# Side-chain changes in a nanobody against SdhE

The starting design is a 114-residue nanobody modelled against SdhE, an FAD assembly factor from Pseudomonadota. The structures and all effects on binding described here are computed, not measured.

Target: MSQVEHVLWPRNVVRWRSRRGILELDLILMPFFDAYYHHLTPDQRHLHQWLLSQADADLQKWIFRKDRDPDLDPLHLSWIDFVSESVPSPII

Starting nanobody: QVQLVESGGGLVQVGGSLRLSCVVSGSVSRLRRMGWYRQAPGKRREMVADIASNGFAVYAGSVKGRFTISRDNAKKTSYLQMNNVKPEDTGVYYCRLTLNADYWGQGTQVTVSS

Modelled complex:
Amino acid sequence: MSQVEHVLWPRNVVRWRSRRGILELDLILMPFFDAYYHHLTPDQRHLHQWLLSQADADLQKWIFRKDRDPDLDPLHLSWIDFVSESVPSPII
Amino acid sequence: QVQLVESGGGLVQVGGSLRLSCVVSGSVSRLRRMGWYRQAPGKRREMVADIASNGFAVYAGSVKGRFTISRDNAKKTSYLQMNNVKPEDTGVYYCRLTLNADYWGQGTQVTVSS
């Protein structure tokens, strides 16, 4: 018998997981953590944990190439957008 | 060039309501993150609320449940509805737009009196 526990990570674990070791991701995820994490509701923190649990290749695809799989949960899509807008982007 | 114009600031009684508006003008085809920040004398400018282009919003804990940020992308406008205001809400409120850089308005004073 296994049950999925919906447990928020400690703040220091979230901070540690925000550093991916890839410059373009670190330039978004670290400043996002510093500026926003302490303001997030528990539900939003769960969304962020979901995001930080994804592979770096998926994060790069979703955030920088704007290649969003149509099967992604709409709430997750909205969270990706919120996080990706946390830094300036060139005007096209 | 991009300009942000705040309006709606002024004097409000404790427990009262006030609505701030920020209009973005200039040659801008797409808006991204918009936000409201505030600064009391002698303190750092702090985030009050931020809203993404899709309407998803984040609030500072001190205003959650009392303030609501919203936006009208067609009018290039963000709004901050301030309800049940407290003395600690007093300060200069700045509109923020994140685009190719961070843009800031000149600020509008909100003063909460009893």

Numbering runs sequentially along each chain, without an antibody scheme. The nanobody's CDR2 and nearby framework cover a helical patch around the target's Tyr36 and Phe82. CDR1 reaches the target's Glu85, and CDR3 runs along the loop that follows, from Val87 to Ser89. Every change is in the nanobody, and each variant is compared with its parent, the best design so far.

## Ser29Leu and Thr98Val

Ser29 in CDR1 grazes the target's Ile92, and Thr98 in CDR3 rests on the target's Val87 and Pro88. With both changes, predicted affinity stays about where it was. Leu29 finds no steady contact, while Val98 packs as threonine did, so the hydroxyl seems dispensable. Neither change is kept.

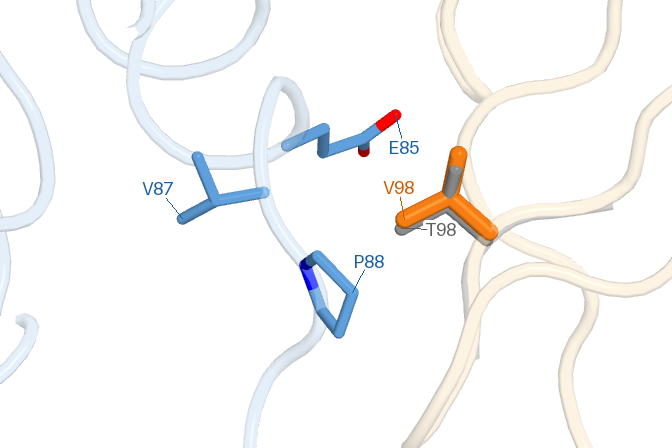
Thr98Val beside the target's Val87 and Pro88, with the old side chain gray, the new one orange and target residues blue. Here and below, any dashes link polar atoms that lie close in one sampled model; the text follows the consensus of the predictions, so the two can differ.

## Phe56Leu

Phe56 in CDR2 packs against the target's Gln44, Trp79 and Phe82. Versus the parent, Phe56Leu is predicted to bind better. Leucine keeps both aromatic partners and trades Gln44 for Ser78, while the binder's Asn54 gains a hydrogen bond to the Ser78 backbone. The smaller side chain may let the loop settle against the helix. This becomes the parent.

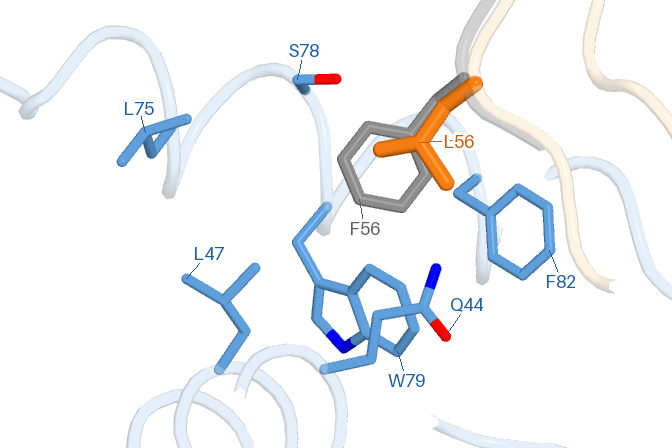
Phe56Leu among the target's Gln44, Ser78, Trp79 and Phe82.

## Arg32Leu

Arg32 in CDR1 hydrogen bonds to the backbone of the target's Ser84 and Val87 and lies against Glu85. The prediction flags Arg32Leu as an affinity loss, and it is dropped. Leucine retains only the Glu85 packing, and the binder's Arg33 loses its packing on the target's Tyr36. A wholly nonpolar side chain may suit this polar edge poorly.

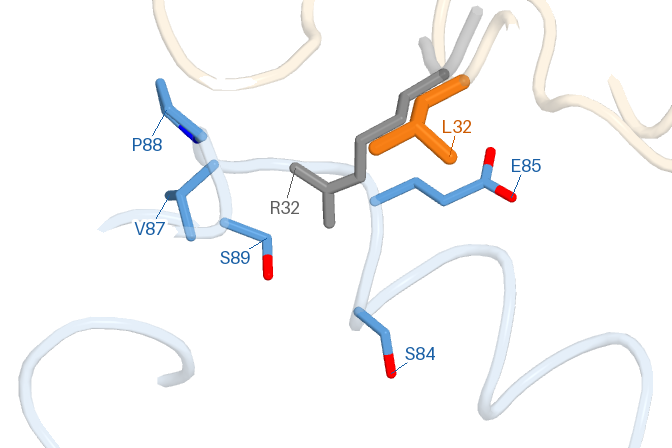
Arg32Leu near the target's Ser84, Glu85 and Val87.

## Val58Phe and Asp102Trp

Val58 in CDR2 sits against the target's His39, Leu40 and Phe82, while Asp102 in CDR3 only brushes Pro88. With these changes, the binder is expected to bind far less tightly, and both are discarded. The model cannot place the variant confidently, so its contacts are unknown. Crowding at position 58 is plausible, but either large ring could be responsible.

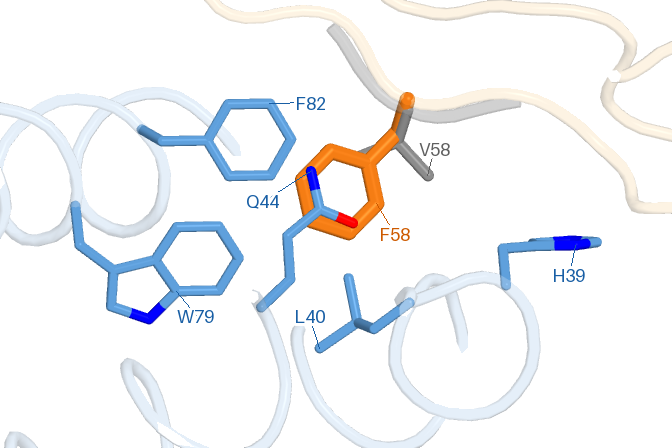
Val58Phe laid onto the parent's pose, beside the target's His39, Leu40 and Phe82.

## Asn54Asp

Asn54 in CDR2 hydrogen bonds to both the side chain and the backbone of the target's Ser78. Should the binder carry Asn54Asp, its predicted affinity falls sharply. Only the side-chain bond survives, although the binder's Tyr37 gains one to the target's Tyr36. The likely trouble is a new negative charge near the target's Asp81. The parent stands.

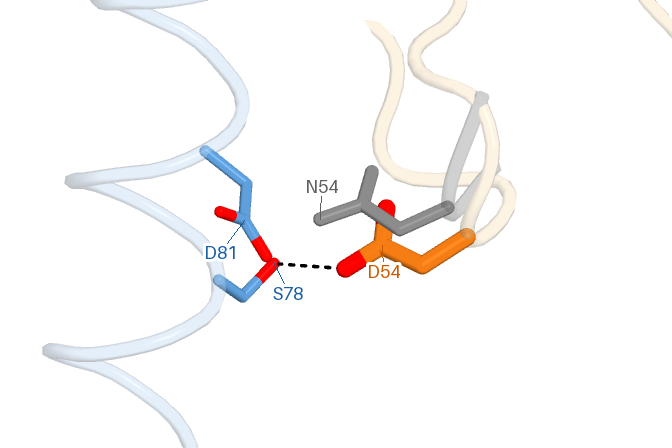
Asn54Asp next to the target's Ser78 and Asp81.

## Ala52Ser

Ala52 in CDR2 touches the target's Phe82. With Ala52Ser, computed affinity is essentially unchanged. Serine holds that contact, the binder's Asp50 also reaches Phe82, and Asn54 adds a hydrogen bond to the target's Asp81. There seems to be room for a hydroxyl, but the extra contacts bring no clear benefit, so alanine stays.

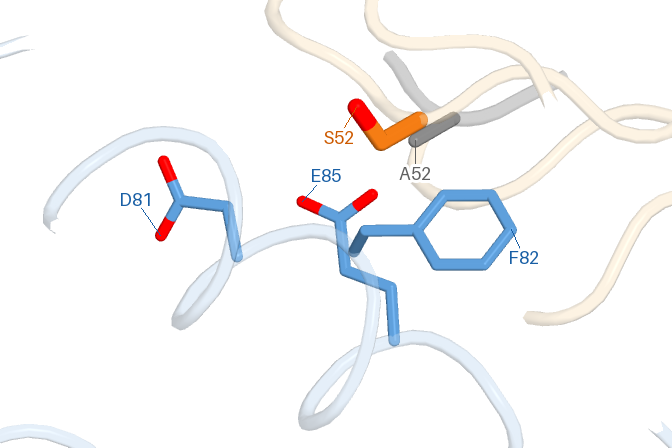
Ala52Ser with the target's Asp81, Phe82 and Glu85.

## Ala52Ser and Ser53Val

Next to Ala52 and its contact with the target's Phe82, Ser53 hydrogen bonds to the target's Glu85 through both backbone and side chain. Versus the parent, this pair is predicted to bind worse and is rejected. Val53 keeps the backbone bond but offers the carboxylate only packing, and Asn54 loses its bond to the target's Ser78 backbone. Since Ala52Ser alone is neutral, the loss points to Ser53Val, probably through the missing hydroxyl.

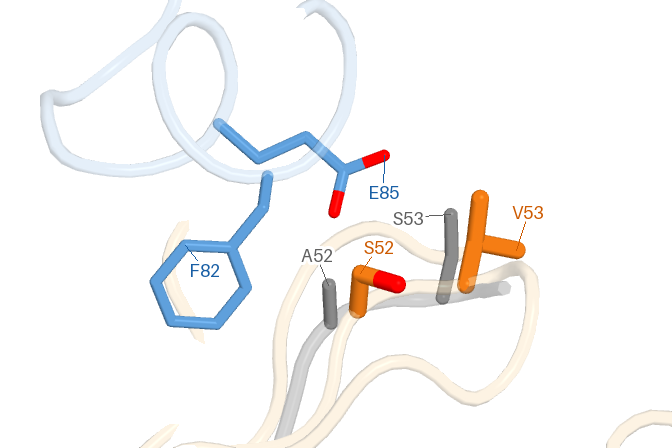
Ala52Ser and Ser53Val facing the target's Phe82 and Glu85.

## Asn54Ser and Leu56Val

Asn54 bonds to the target's Ser78, and Leu56 packs on Ser78, Trp79 and Phe82. The prediction for this pair is little or no change in affinity. Ser54 merely rests against Ser78, and Val56 keeps leucine's partners. This suggests that asparagine's hydrogen bonds are dispensable and that a smaller aliphatic residue can serve at 56. The parent is retained.

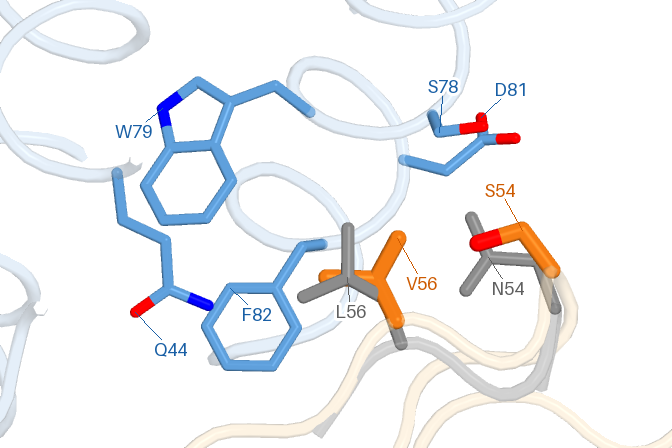
Asn54Ser and Leu56Val near the target's Ser78, Trp79 and Phe82.

## Asn54Ser and Val58Ala

Here the Ser78 partner, Asn54, changes together with Val58, which spans the target's His39, Leu40 and Phe82. The binder is expected to bind less tightly, so neither change stays. Ser54 again packs on Ser78, but Ala58 reaches only Phe82. An underfilled space at 58 is the likelier cause, since Ser54 was tolerated in the previous pair.

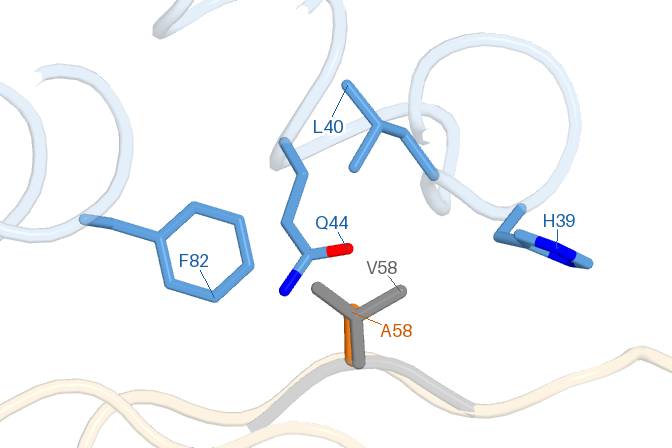
Val58Ala opposite the target's His39, Leu40 and Phe82.

## Leu99Ile

Leu99 in CDR3 makes a backbone-to-backbone hydrogen bond with the target's Ser89. Should the binder carry Leu99Ile, its predicted affinity holds steady. The bond persists, as makes sense for a contact that does not use the side chain. Leucine remains.

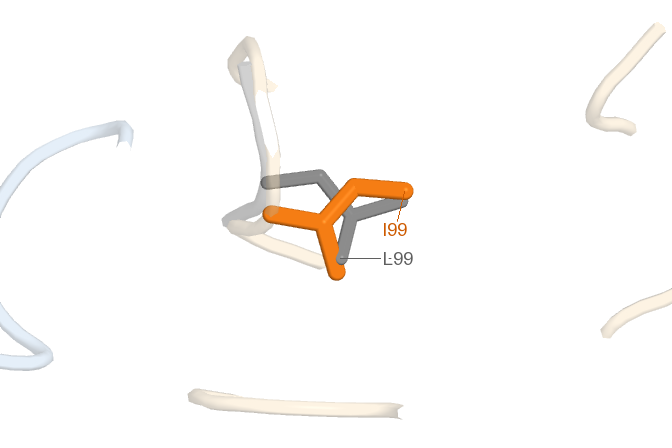
Leu99Ile, with no target residue close enough to be drawn.

## Asp50Asn and Arg96Val

Asp50 in CDR2 packs on and hydrogen bonds to the target's Tyr36, while Arg96 in CDR3 skims Tyr36 and Ser86. With both changes, predicted affinity stays roughly level. Asn50 keeps the packing without the bond, Val96 has no steady contact, and the binder's Arg33 loses its hold on the target's Tyr36 and Phe82. Removing opposite charges together may mask their separate effects. The pair is not adopted.

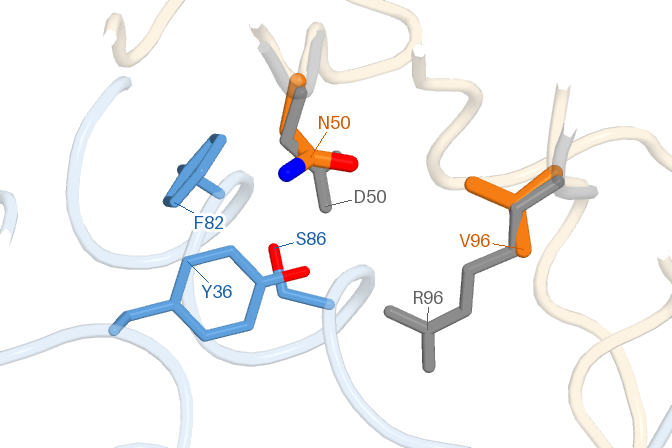
Asp50Asn and Arg96Val around the target's Tyr36, Phe82 and Ser86.

## Arg32Tyr

Arg32 again starts out bonded to the backbone of the target's Ser84 and Val87 and packed on Glu85. Versus the parent, Arg32Tyr is predicted to bind about equally well. Tyrosine only grazes Glu85, so arginine's bonds appear not to be essential. The contacts do not explain why tyrosine fares better than leucine. Arginine stays.

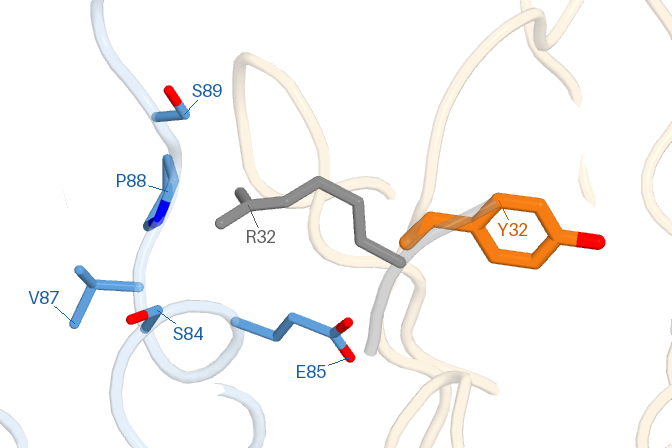
Arg32Tyr alongside the target's Ser84, Glu85 and Val87.

## Arg32His and Arg96Asp

This variant replaces Arg32, with its bonds to the target's Ser84 and Val87, and Arg96, at the fringe of the target's Tyr36 and Ser86. The prediction flags a large affinity loss, and both are dropped. His32 packs on Glu85 and Asp96 has no steady contact. CDR3 also loosens, losing Thr98's contact with the target's Val87 and Leu99's bond to Ser89. A shift toward negative charge near the target's Glu85 could contribute, but neither change is isolated.

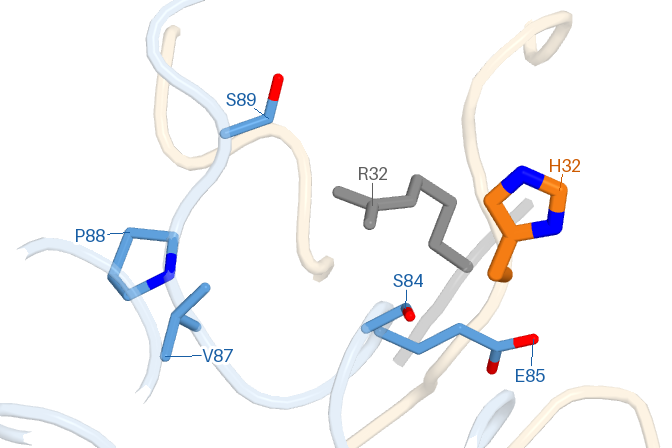
Arg32His by the target's Ser84, Glu85 and Val87.

## Asp50Gly

Asp50 meets the target's Tyr36 with packing and a hydrogen bond. With Asp50Gly, the binder is expected to bind much less tightly. Glycine makes no steady contact. Because Asn50 was tolerated without the bond, albeit alongside Arg96Val, the likelier costs are a gap against the ring and a more flexible backbone. Aspartate is retained.

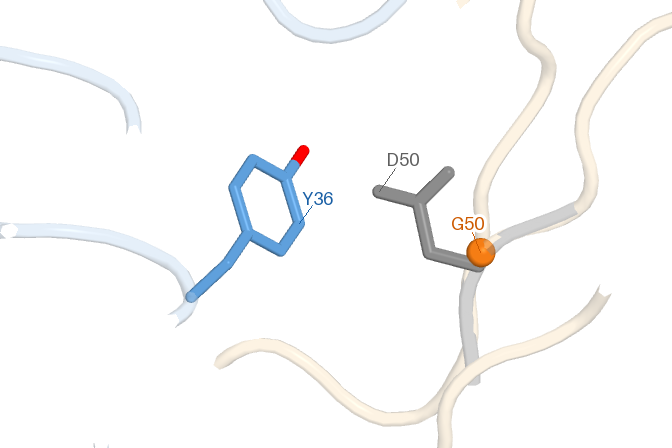
Asp50Gly across from the target's Tyr36.

## Asn100Asp

Asn100 in CDR3 lightly touches the target's Pro88 and Ser89. Should the binder carry Asn100Asp, its computed affinity holds about steady. Aspartate also brushes Pro90 and Ile92, but every contact remains faint, so the position is probably too peripheral for charge to matter much. The parent is unchanged.

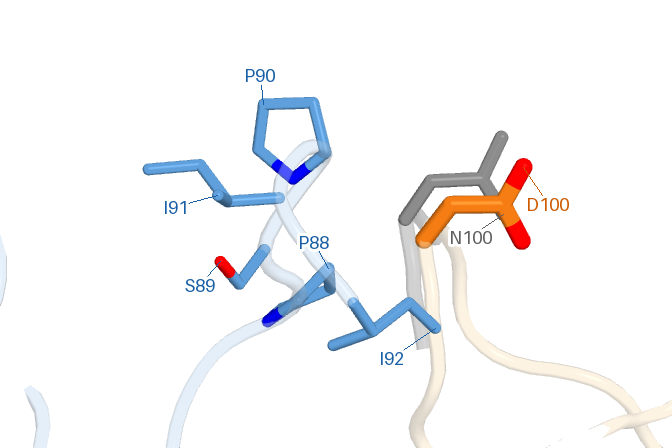
Asn100Asp along the target's Pro88, Ser89, Pro90 and Ile92.

## Arg33Tyr and Asn54Ser

Arg33 in CDR1 packs among the target's Tyr36, Phe82, Glu85 and Ser86 and bonds to the Phe82 backbone, while Asn54 bonds to Ser78. With this pair, predicted affinity rises. Tyr33 keeps all of arginine's contacts, Ser54 has no steady partner, and the binder's Arg32 gains packing on the target's Ser89. A rigid ring with a hydroxyl plausibly suits this aromatic site, though tyrosine is never tested alone. Both changes enter the parent.

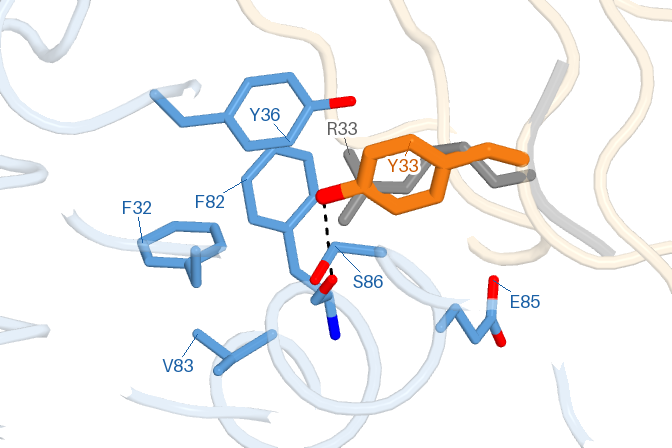
Arg33Tyr among the target's Tyr36, Phe82, Glu85 and Ser86.

## Thr98Val and Asp102Val

Thr98 lies on the target's Val87 and Pro88, and Asp102 just reaches Pro88. Versus the parent, this variant is predicted to bind better, and both changes are carried forward. Val98 preserves the packing, Val102 now packs on Pro88, and the binder's Tyr37 gains a hydrogen bond to the target's Tyr36. Nonpolar side chains probably match this nonpolar stretch. Val98 was neutral in an earlier pair, which hints at Val102 without isolating it.

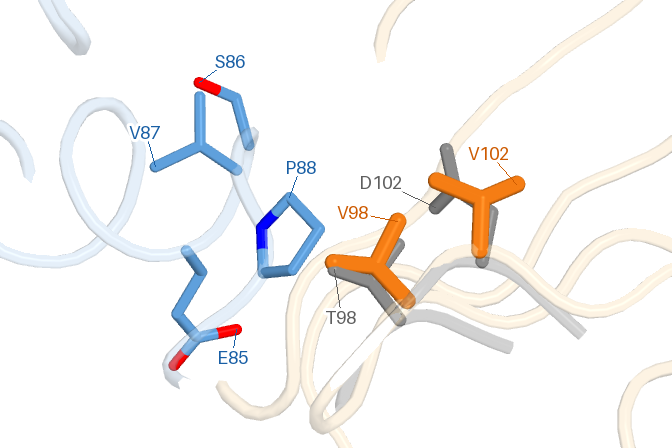
Thr98Val and Asp102Val at the target's Val87 and Pro88.

## Val58Leu and Ala101Tyr

Val58 now contacts the target's Tyr36, His39 and Phe82, and Ala101 in CDR3 grazes Pro88. The prediction marks this pair as an affinity loss, so it is set aside. Leu58 trades His39 for Leu40, the binder's Ala57 loses its backbone bond to the target's Gln44, and Tyr101 still only grazes Pro88. The longer leucine may nudge CDR2 out of place, although tyrosine could share the blame.

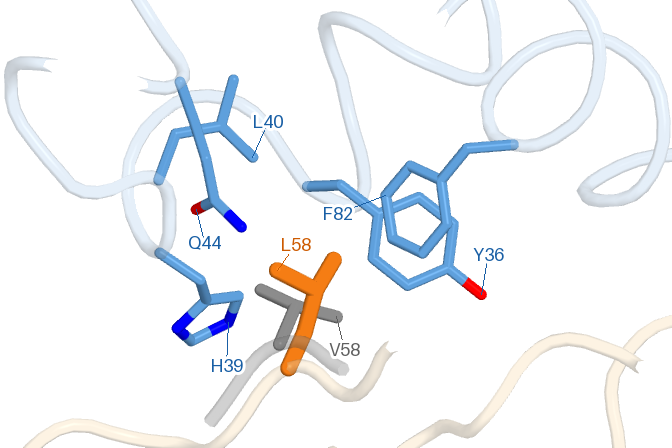
Val58Leu surrounded by the target's Tyr36, His39, Leu40, Gln44 and Phe82.

## The resulting design

The best design carries Arg33Tyr, Asn54Ser, Phe56Leu, Thr98Val and Asp102Val. It is predicted to bind far better than the start, with a confidently modelled interface.

Final nanobody: QVQLVESGGGLVQVGGSLRLSCVVSGSVSRLRYMGWYRQAPGKRREMVADIASSGLAVYAGSVKGRFTISRDNAKKTSYLQMNNVKPEDTGVYYCRLVLNAVYWGQGTQVTVSS

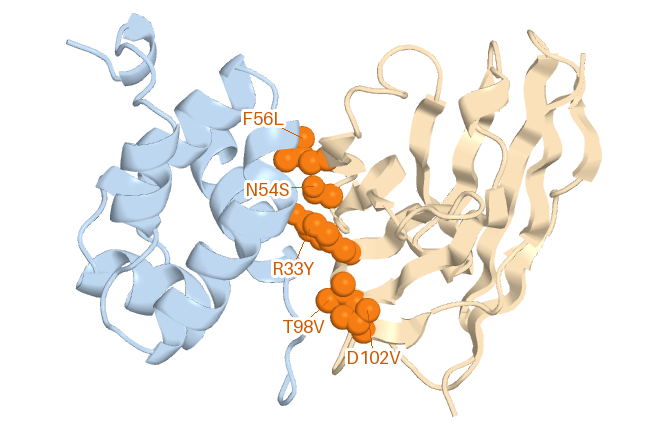
The final complex, with the target pale blue, the binder pale orange and side chains that differ from the start as orange spheres.

## What SdhE wants from a binder

The predictions favor close packing around the target's Tyr36 and Phe82. On the binder, that means tyrosine at 33, an aspartate-sized side chain at 50, a small residue at 52 and an aliphatic one at 56. Valine looks best at 58, although each alternative came with a second change.

At the edges, they favor serine at binder position 53 for the target's Glu85, and arginine at 32, where tyrosine was also tolerated. Along the target's Val87 to Ser89, the preferred arrangement is valines at binder positions 98 and 102, with the backbone of 99 hydrogen bonded to Ser89.

The predictions argue against aspartate at 54, glycine at 50, leucine at 32 and valine at 53. They also disfavor Val58Phe with Asp102Trp, and Arg32His with Arg96Asp.